Shaping a nanobody against acyl carrier protein

The target is acyl carrier protein from Pseudomonadota, a small helical protein that carries growing acyl chains.

Target sequence: MKAEQSEVVKIIHDANTQIDFDKLSPEIYLRDIGADSLDMMTILLGLQDKYGIEIPDEAVEKLNSVAAICDFINNT

Starting nanobody: QVQLQESGGGLVQAGGSLRLSCAASGNTRGILTKGWYRQAPGKEREFVAGILAGLDTYYADSVKGRFTISRDNAKNTVYLQMNSLKPEDTAVYYCAVSTAVEIRYPEDVDYWGQGTQVTVSS

Here is the predicted structure of the unmutated complex.
């Protein structure tokens, strides 16, 4: 399974359009550009739905950037 | 409402370089993709280059390796650096922005600039 960065960005944008996407880079922490805990949960649920996966609780804290999310999905 | 203003167009000899700028003003929150289109006389408007947030850049095959899209977030400005210009690059260049992840199709574009003329002489 391969996740593209654009697919992940769409899920993030759907969760909160007010995140500062102009500052987004693959490694930047989403919380550092405006994502809150509700946004992160919404993103996680969107990832599970899009890719048909379950994200274990211990992996959640690792899903902090576009690159980390893509790496997680691509190794699942 | 978003307003887009292009600048930096002009007349340049083949092989030369030119840098276009597009300044955005208004309510720019939620914009996700930015890019450039061009329209040569008698032709349809065509995609040139795009950038998704701070991530991926995309180029039409005809400009790949010669043009570079970039942005300055502090100024809400996107740039198109055009090197090794050819007479075939002569066109009106339009800034384009979208709330979608895709900008390579005109129907995905939410806002267009007024256009700036680029003329490449042989």
């Amino acid at each position: 399974m391969k996740a593209e960065q654009s697919e992940v960005v769409k899920i993030i944008h759907d969760a909160n359009t007010q995140i500062d996407f102009d500052k987004l880079s693959p490694e930047i922490y989403l919380r550092d550009i405006g994502a809150d805990s509700l946004d992160m949960m919404t993103i996680l649920l969107g990832l599970q739905d899009k890719y048909g996966i379950e994200i274990p609780d211990e992996a959640v804290e690792k899903l902090n950037s576009v690159a980390a999310i893509c790496d997680f999905i691509n190794n699942t | 409402q978003v307003q887009l203003q292009e600048s930096g167009g002009g007349l340049v000899q083949a092989g030369g370089s030119l840098r276009l700028s597009c300044a955005a003003s208004g309510n720019t929150r939620g914009i996700l993709t930015k890019g450039w289109y061009r329209q040569a006389p008698g032709k349809e408007r065509e995609f040139v280059a795009g950038i998704l947030a701070g991530l991926d850049t995309y180029y039409a095959d005809s400009v790949k390796g010669r043009f570079t899209i970039s942005r300055d977030n502090a100024k809400n400005t996107v740039y198109l650096q055009m090197n090794s210009l050819k007479p075939e690059d002569t066109a009106v260049y339009y800034c384009a922005v979208s709330t979608a992840v895709e900008i390579r199709y005109p129907e995905d574009v939410d806002y267009w600039g007024q256009g700036t003329q680029v003329t490449v002489s042989s």

The site spans a helix bearing the target's Q5, S6, V9, K10 and H13, the loop from T17 to P26, and nearby V66. Both chains are numbered sequentially, without antibody numbering. Residues named here from 5 to 26, and V66, are the target's; all others are the binder's. Every structure and binding outcome is a computer prediction, not a measurement.

The first trial is G30S/A53S/L55I. In CDR1, G30's backbone hydrogen-bonds to the target's H13; in CDR2, A53 rests against F21 and L24, and L55 against L24, S25 and P26. Is affinity expected to increase? No, a decrease is expected, and the starting design stays. I55 reaches Q5 and V9, but S30 only grazes H13, S53 leaves F21, and the framework's R71 and N73 stop packing against D22. The losses may outweigh the gain.

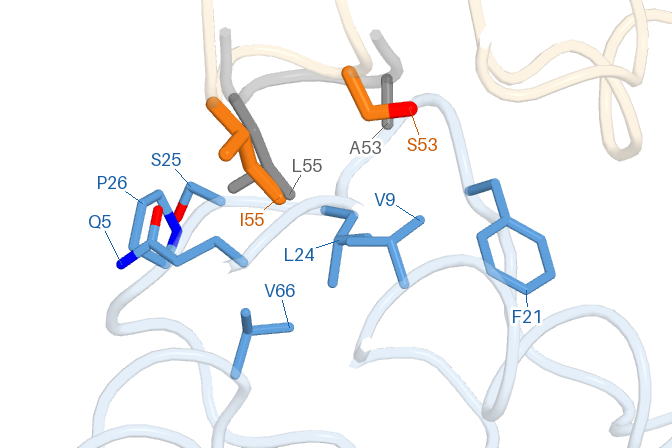
L55I and A53S near the target's V9, F21, L24 and P26, with old side chains gray, new ones orange and target residues blue. Each close-up shows one of several predicted models, with close polar atoms joined by dashes; a bond that most other predictions lack is treated as absent in the text.

Next comes A53S/G54N/L55I. A53 and L55 flank G54, which shares a backbone hydrogen bond with the target's L24. Is predicted binding better, or not? Better, by far, and all three mutations carry forward. N54 keeps that bond and adds others to the backbone of D22 and L24, S53 bonds to F21's backbone, and I55 reaches Q5 and V9, although R71 lets go of D22. The previous trial shared two of these mutations, which points to asparagine suiting the exposed loop backbone, but G30S is also absent here.

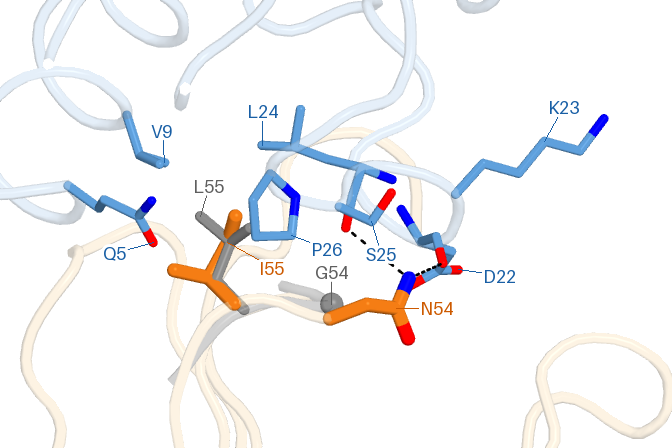
L55I and G54N beside the target's Q5, V9 and D22 to P26.

Take T28R/N54V/V101H. T28 brushes the target's D22, N54 bonds to the loop, and V101 in CDR3 leans on V9 and K10. Would this disrupt binding? Yes, predicted binding falls. H101 gains hydrogen bonds to H13 and D14, but R28 finds no steady partner and V54 hardly meets the loop. Valine's side chain cannot hydrogen-bond, a plausible cost.

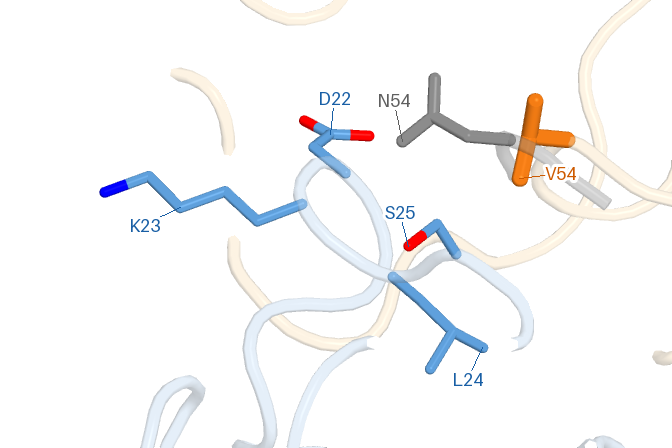
N54V beside the target's D22 to S25.

In T28G/R29I/I55P, T28 and R29 start with only light loop contacts, while I55 lies against the target's Q5, V9, S25 and P26. Up, down, or flat? Predicted binding goes sharply down, and no reliable bound arrangement emerges. Proline may distort CDR2, though there are no contacts to confirm it.

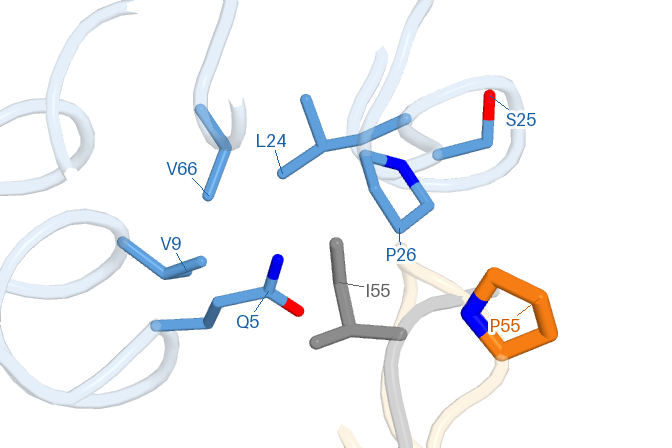
I55P, overlaid on the earlier design's pose, near the target's Q5, V9 and P26.

Consider G30L/L52N/I55L. G30's backbone bonds to the target's H13 and T17, L52 touches S6, and I55 bridges helix and loop. Is higher affinity expected? No, a large decrease is, with the binder's placement uncertain. Leucine may crowd position 30, or asparagine may be too polar for 52.

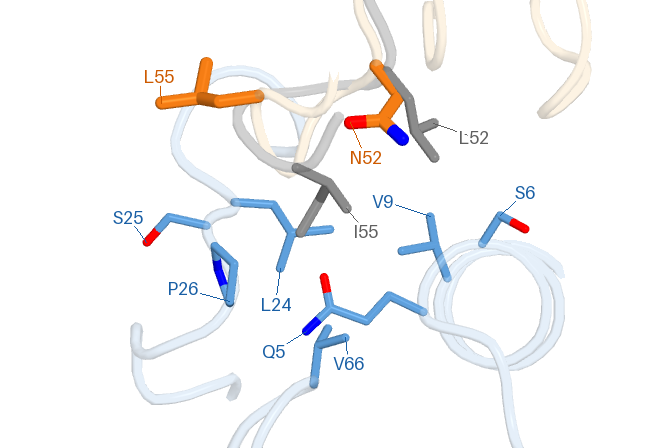
I55L and L52N, overlaid on the earlier pose, near the target's S6, V9 and P26.

Now try G30S/K34D/Y58D. G30 holds the target's H13 and T17, K34 forms a salt bridge with D22, and Y58 has no regular partner. Is binding better in the model? It is much worse, and no dependable complex forms. Aspartate at 34 would face another negative charge, so repulsion is a reasonable suspect.

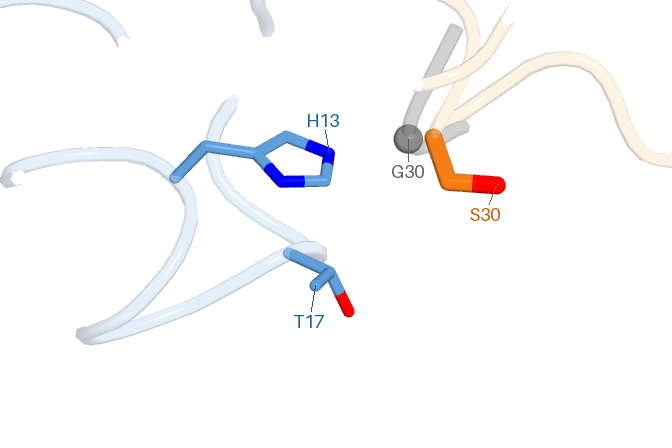
G30S, overlaid on the earlier pose, beside the target's H13 and T17.

With K34R/D56E/Y105R, the K34 salt bridge to the target's D22 is again involved; D56 and Y105 make no steady contact. Would binding suffer? No, it is predicted to improve, and this becomes the best design so far. R34 keeps the bridge, E56 skims S6, and R105 stays clear of the target. Arginine's broad charged group may suit D22, but the contacts change too little to explain the gain.

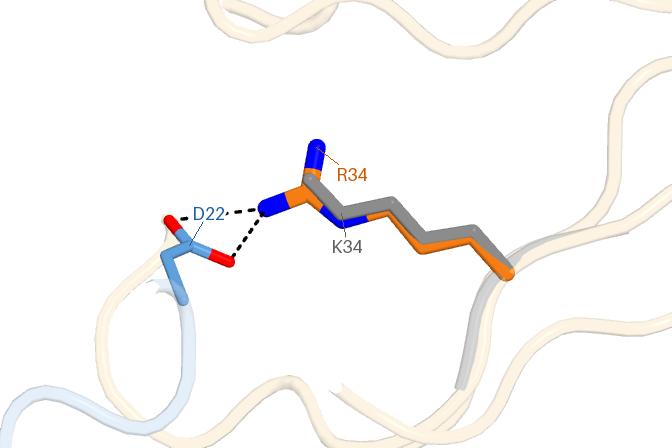
K34R beside the target's D22.

In R29Q/G30I/N54M, all three original residues make hydrogen bonds: R29 to the target's Q18 backbone, G30 to H13 and T17, and N54 to D22 and L24. Which way does predicted binding move? Far down. Q29 and I30 disengage, and M54 retains only the backbone bond to L24 and contact with S25. Both CDRs lose polar anchors, probably at a cost.

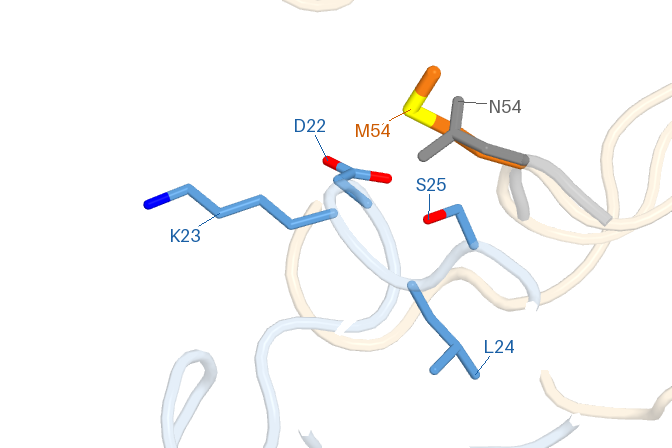
N54M beside the target's D22 to S25.

Then comes G30K/L52V/S53T. G30 bonds to the target's H13 and T17, L52 covers S6 and V9, and S53 bonds to F21. Should we expect more affinity? No, much less. K30 reaches T17 and F21 but loses H13, the shorter V52 leaves the helix, and T53 drops the F21 bond. New CDR1 bonds to the loop apparently cannot compensate.

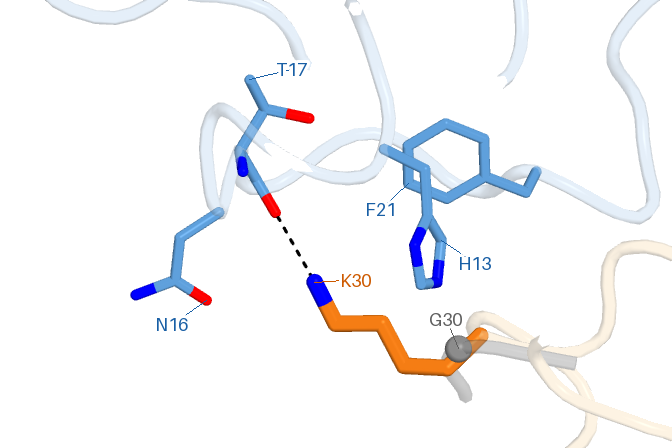
G30K near the target's H13, T17 and F21.

What about L52G/S53M/V101E? L52 and V101 lie along the target's helix, V101 against K10, while S53 meets F21 and L24. Better, or not? The prediction is far worse, with no trustworthy docking. Glutamate might pair with K10, but glycine removes helix packing and methionine may not fit the serine's space.

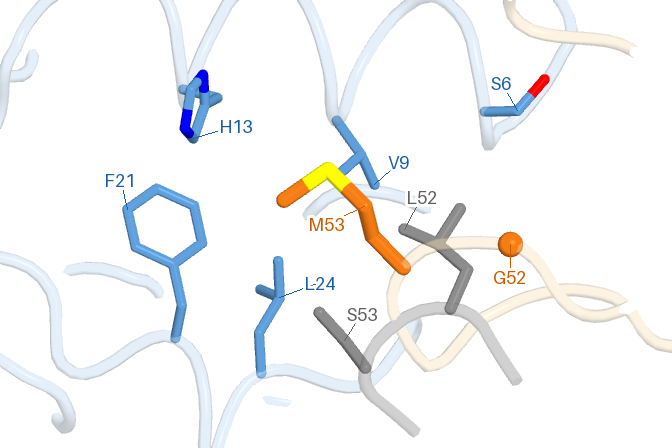
S53M and L52G, overlaid on the earlier pose, near the target's S6, V9, F21 and L24.

Take R29Y/N54L/I55R. R29 and N54 bond to the target's loop backbone, and I55 nestles among Q5, V9, L24 to P26 and V66. Is binding disrupted? Yes, severely in the prediction, which settles on no clear complex. Leucine lacks asparagine's amide, and arginine would bring charge into a largely nonpolar patch; either could matter.

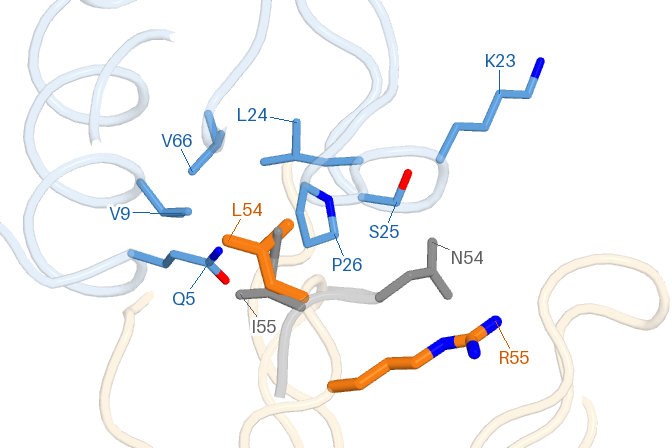
N54L and I55R, overlaid on the earlier pose, near the target's V9, L24, P26 and V66.

In R34W/N54H/T99S, R34 and N54 start bonded to the target's D22, and T99 brushes H13. Up, down, or flat? Steeply down, as modelled. H54 preserves much of the loop contact and S99 changes little, but W34 only grazes D22, which N73 also releases. The missing salt bridge is a likely contributor.

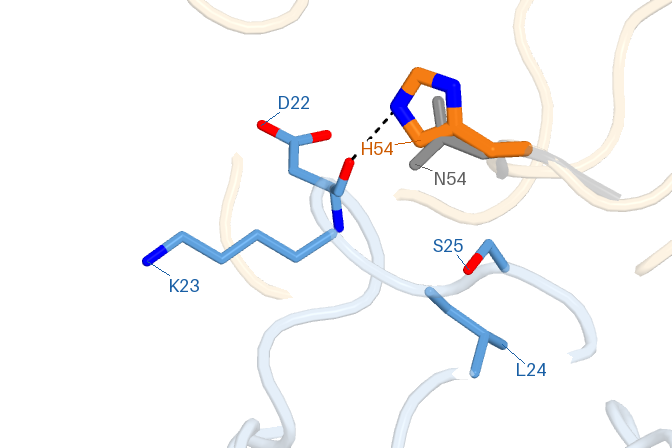
N54H beside the target's D22 to S25.

Consider S53G/N54G/T99R. S53 and N54 grip the target's F21, D22 and L24, while T99 lies at the edge of H13. Is an increase expected? No, a large decrease. R99 gains nothing, G53 scarcely touches the loop, and G54 keeps only its backbone bond. This suggests that the two polar side chains, taken together, matter.

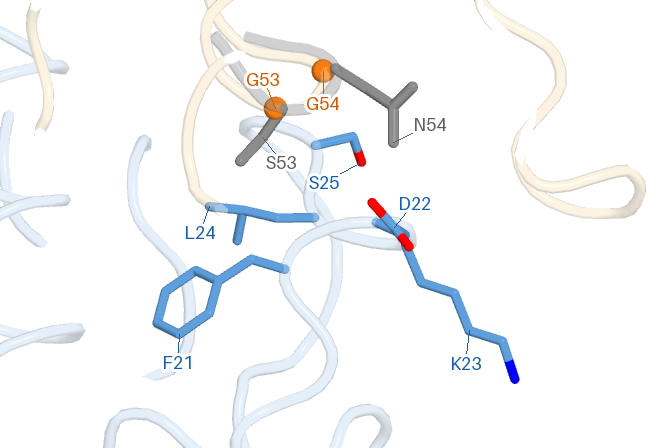
N54G and S53G beside the target's F21 to S25.

Next is R34L/S53Q/E56D. R34 pairs with the target's D22, S53 bonds to F21, and E56 skims S6. Is predicted binding better? No, it is far worse, and the binder's position becomes uncertain. Leucine cannot form the salt bridge, and glutamine may be too long for position 53.

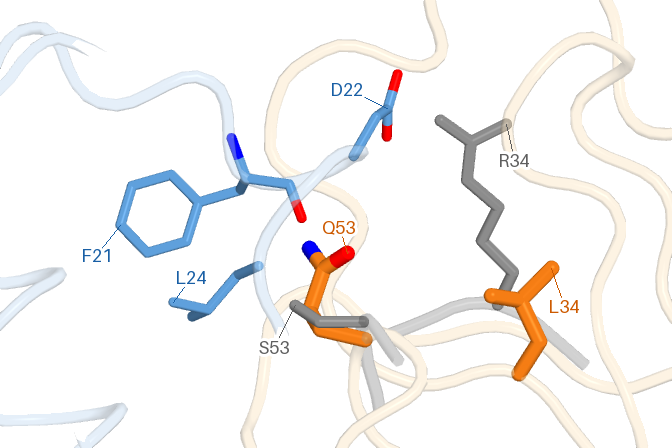
S53Q and R34L, overlaid on the earlier pose, near the target's F21, D22 and L24.

Now try N54K/I55M/V101L. N54 bonds to the target's loop, I55 fills the patch around V9 and P26, and V101 touches K10. Would this disrupt binding? Yes, a large loss is predicted. M55 keeps the same neighbours and L101 adds V9, but K54, though it lies against D22, loses the side-chain hydrogen bonds. Proximity to an opposite charge seems a poor substitute.

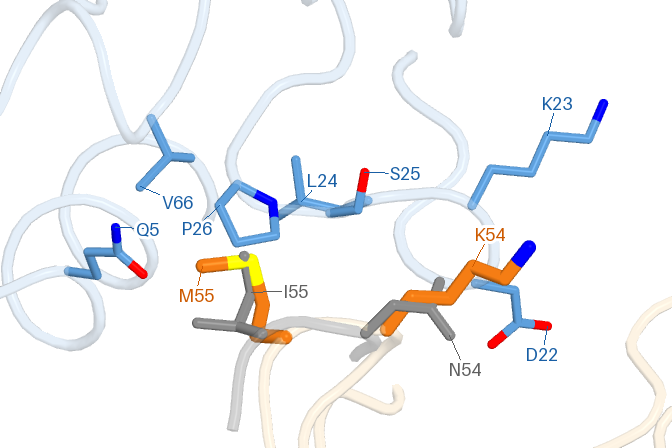
I55M and N54K near the target's Q5, D22 to P26 and V66.

In G30S/I31Y/R104Y, G30 starts bonded to the target's H13 and T17, I31 brushes F21, and R104 has no steady partner. Where does predicted binding go? Up, and these mutations are kept. S30 retains the H13 bond and rests against T17 instead of bonding to it, while T28 gains a bond to D22 and R29 one to F21's backbone. Neither tyrosine adds contact, so CDR1 may simply sit better. G30S also appeared in two losing trials, so its own contribution remains unclear.

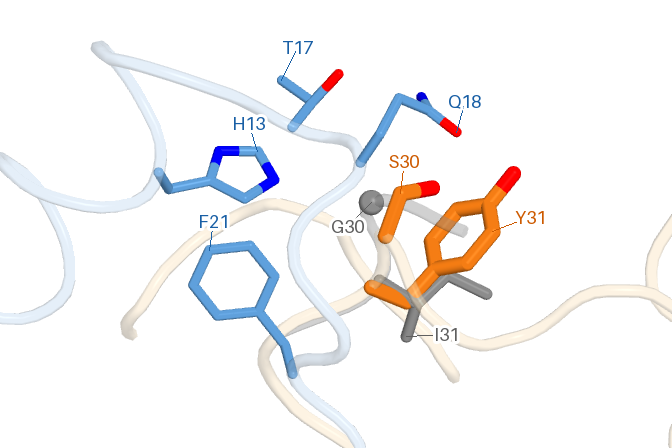
G30S and I31Y near the target's H13, T17, Q18 and F21.

This is the best design overall, predicted to bind far better than the start, with a confidently modelled interface.

Final sequence: QVQLQESGGGLVQAGGSLRLSCAASGNTRSYLTRGWYRQAPGKEREFVAGILSNIETYYADSVKGRFTISRDNAKNTVYLQMNSLKPEDTAVYYCAVSTAVEIYRPEDVDYWGQGTQVTVSS

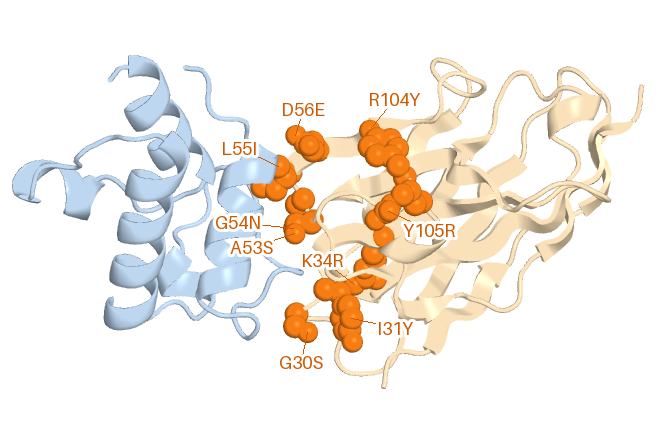
The final complex, with the target pale blue, the binder pale orange and side chains that differ from the start as orange spheres.

What does this target want? The predictions favor short polar side chains along its loop backbone, serine at binder position 53 and asparagine at 54, and a positive charge at 34 facing D22, supported by T28, R71 and N73. They favor nonpolar packing from L32, L52, I55 and V101 along the helix, with I55 bridging to P26 and V66. Near H13 to D20, they favor R29 and a small residue, glycine or serine, at 30. They argue against bulk at 30 or 53, losing the positive charge at 34, shrinking L52, replacing N54, and putting proline or arginine at 55. Because the mutations always come in groups, each preference remains an inference.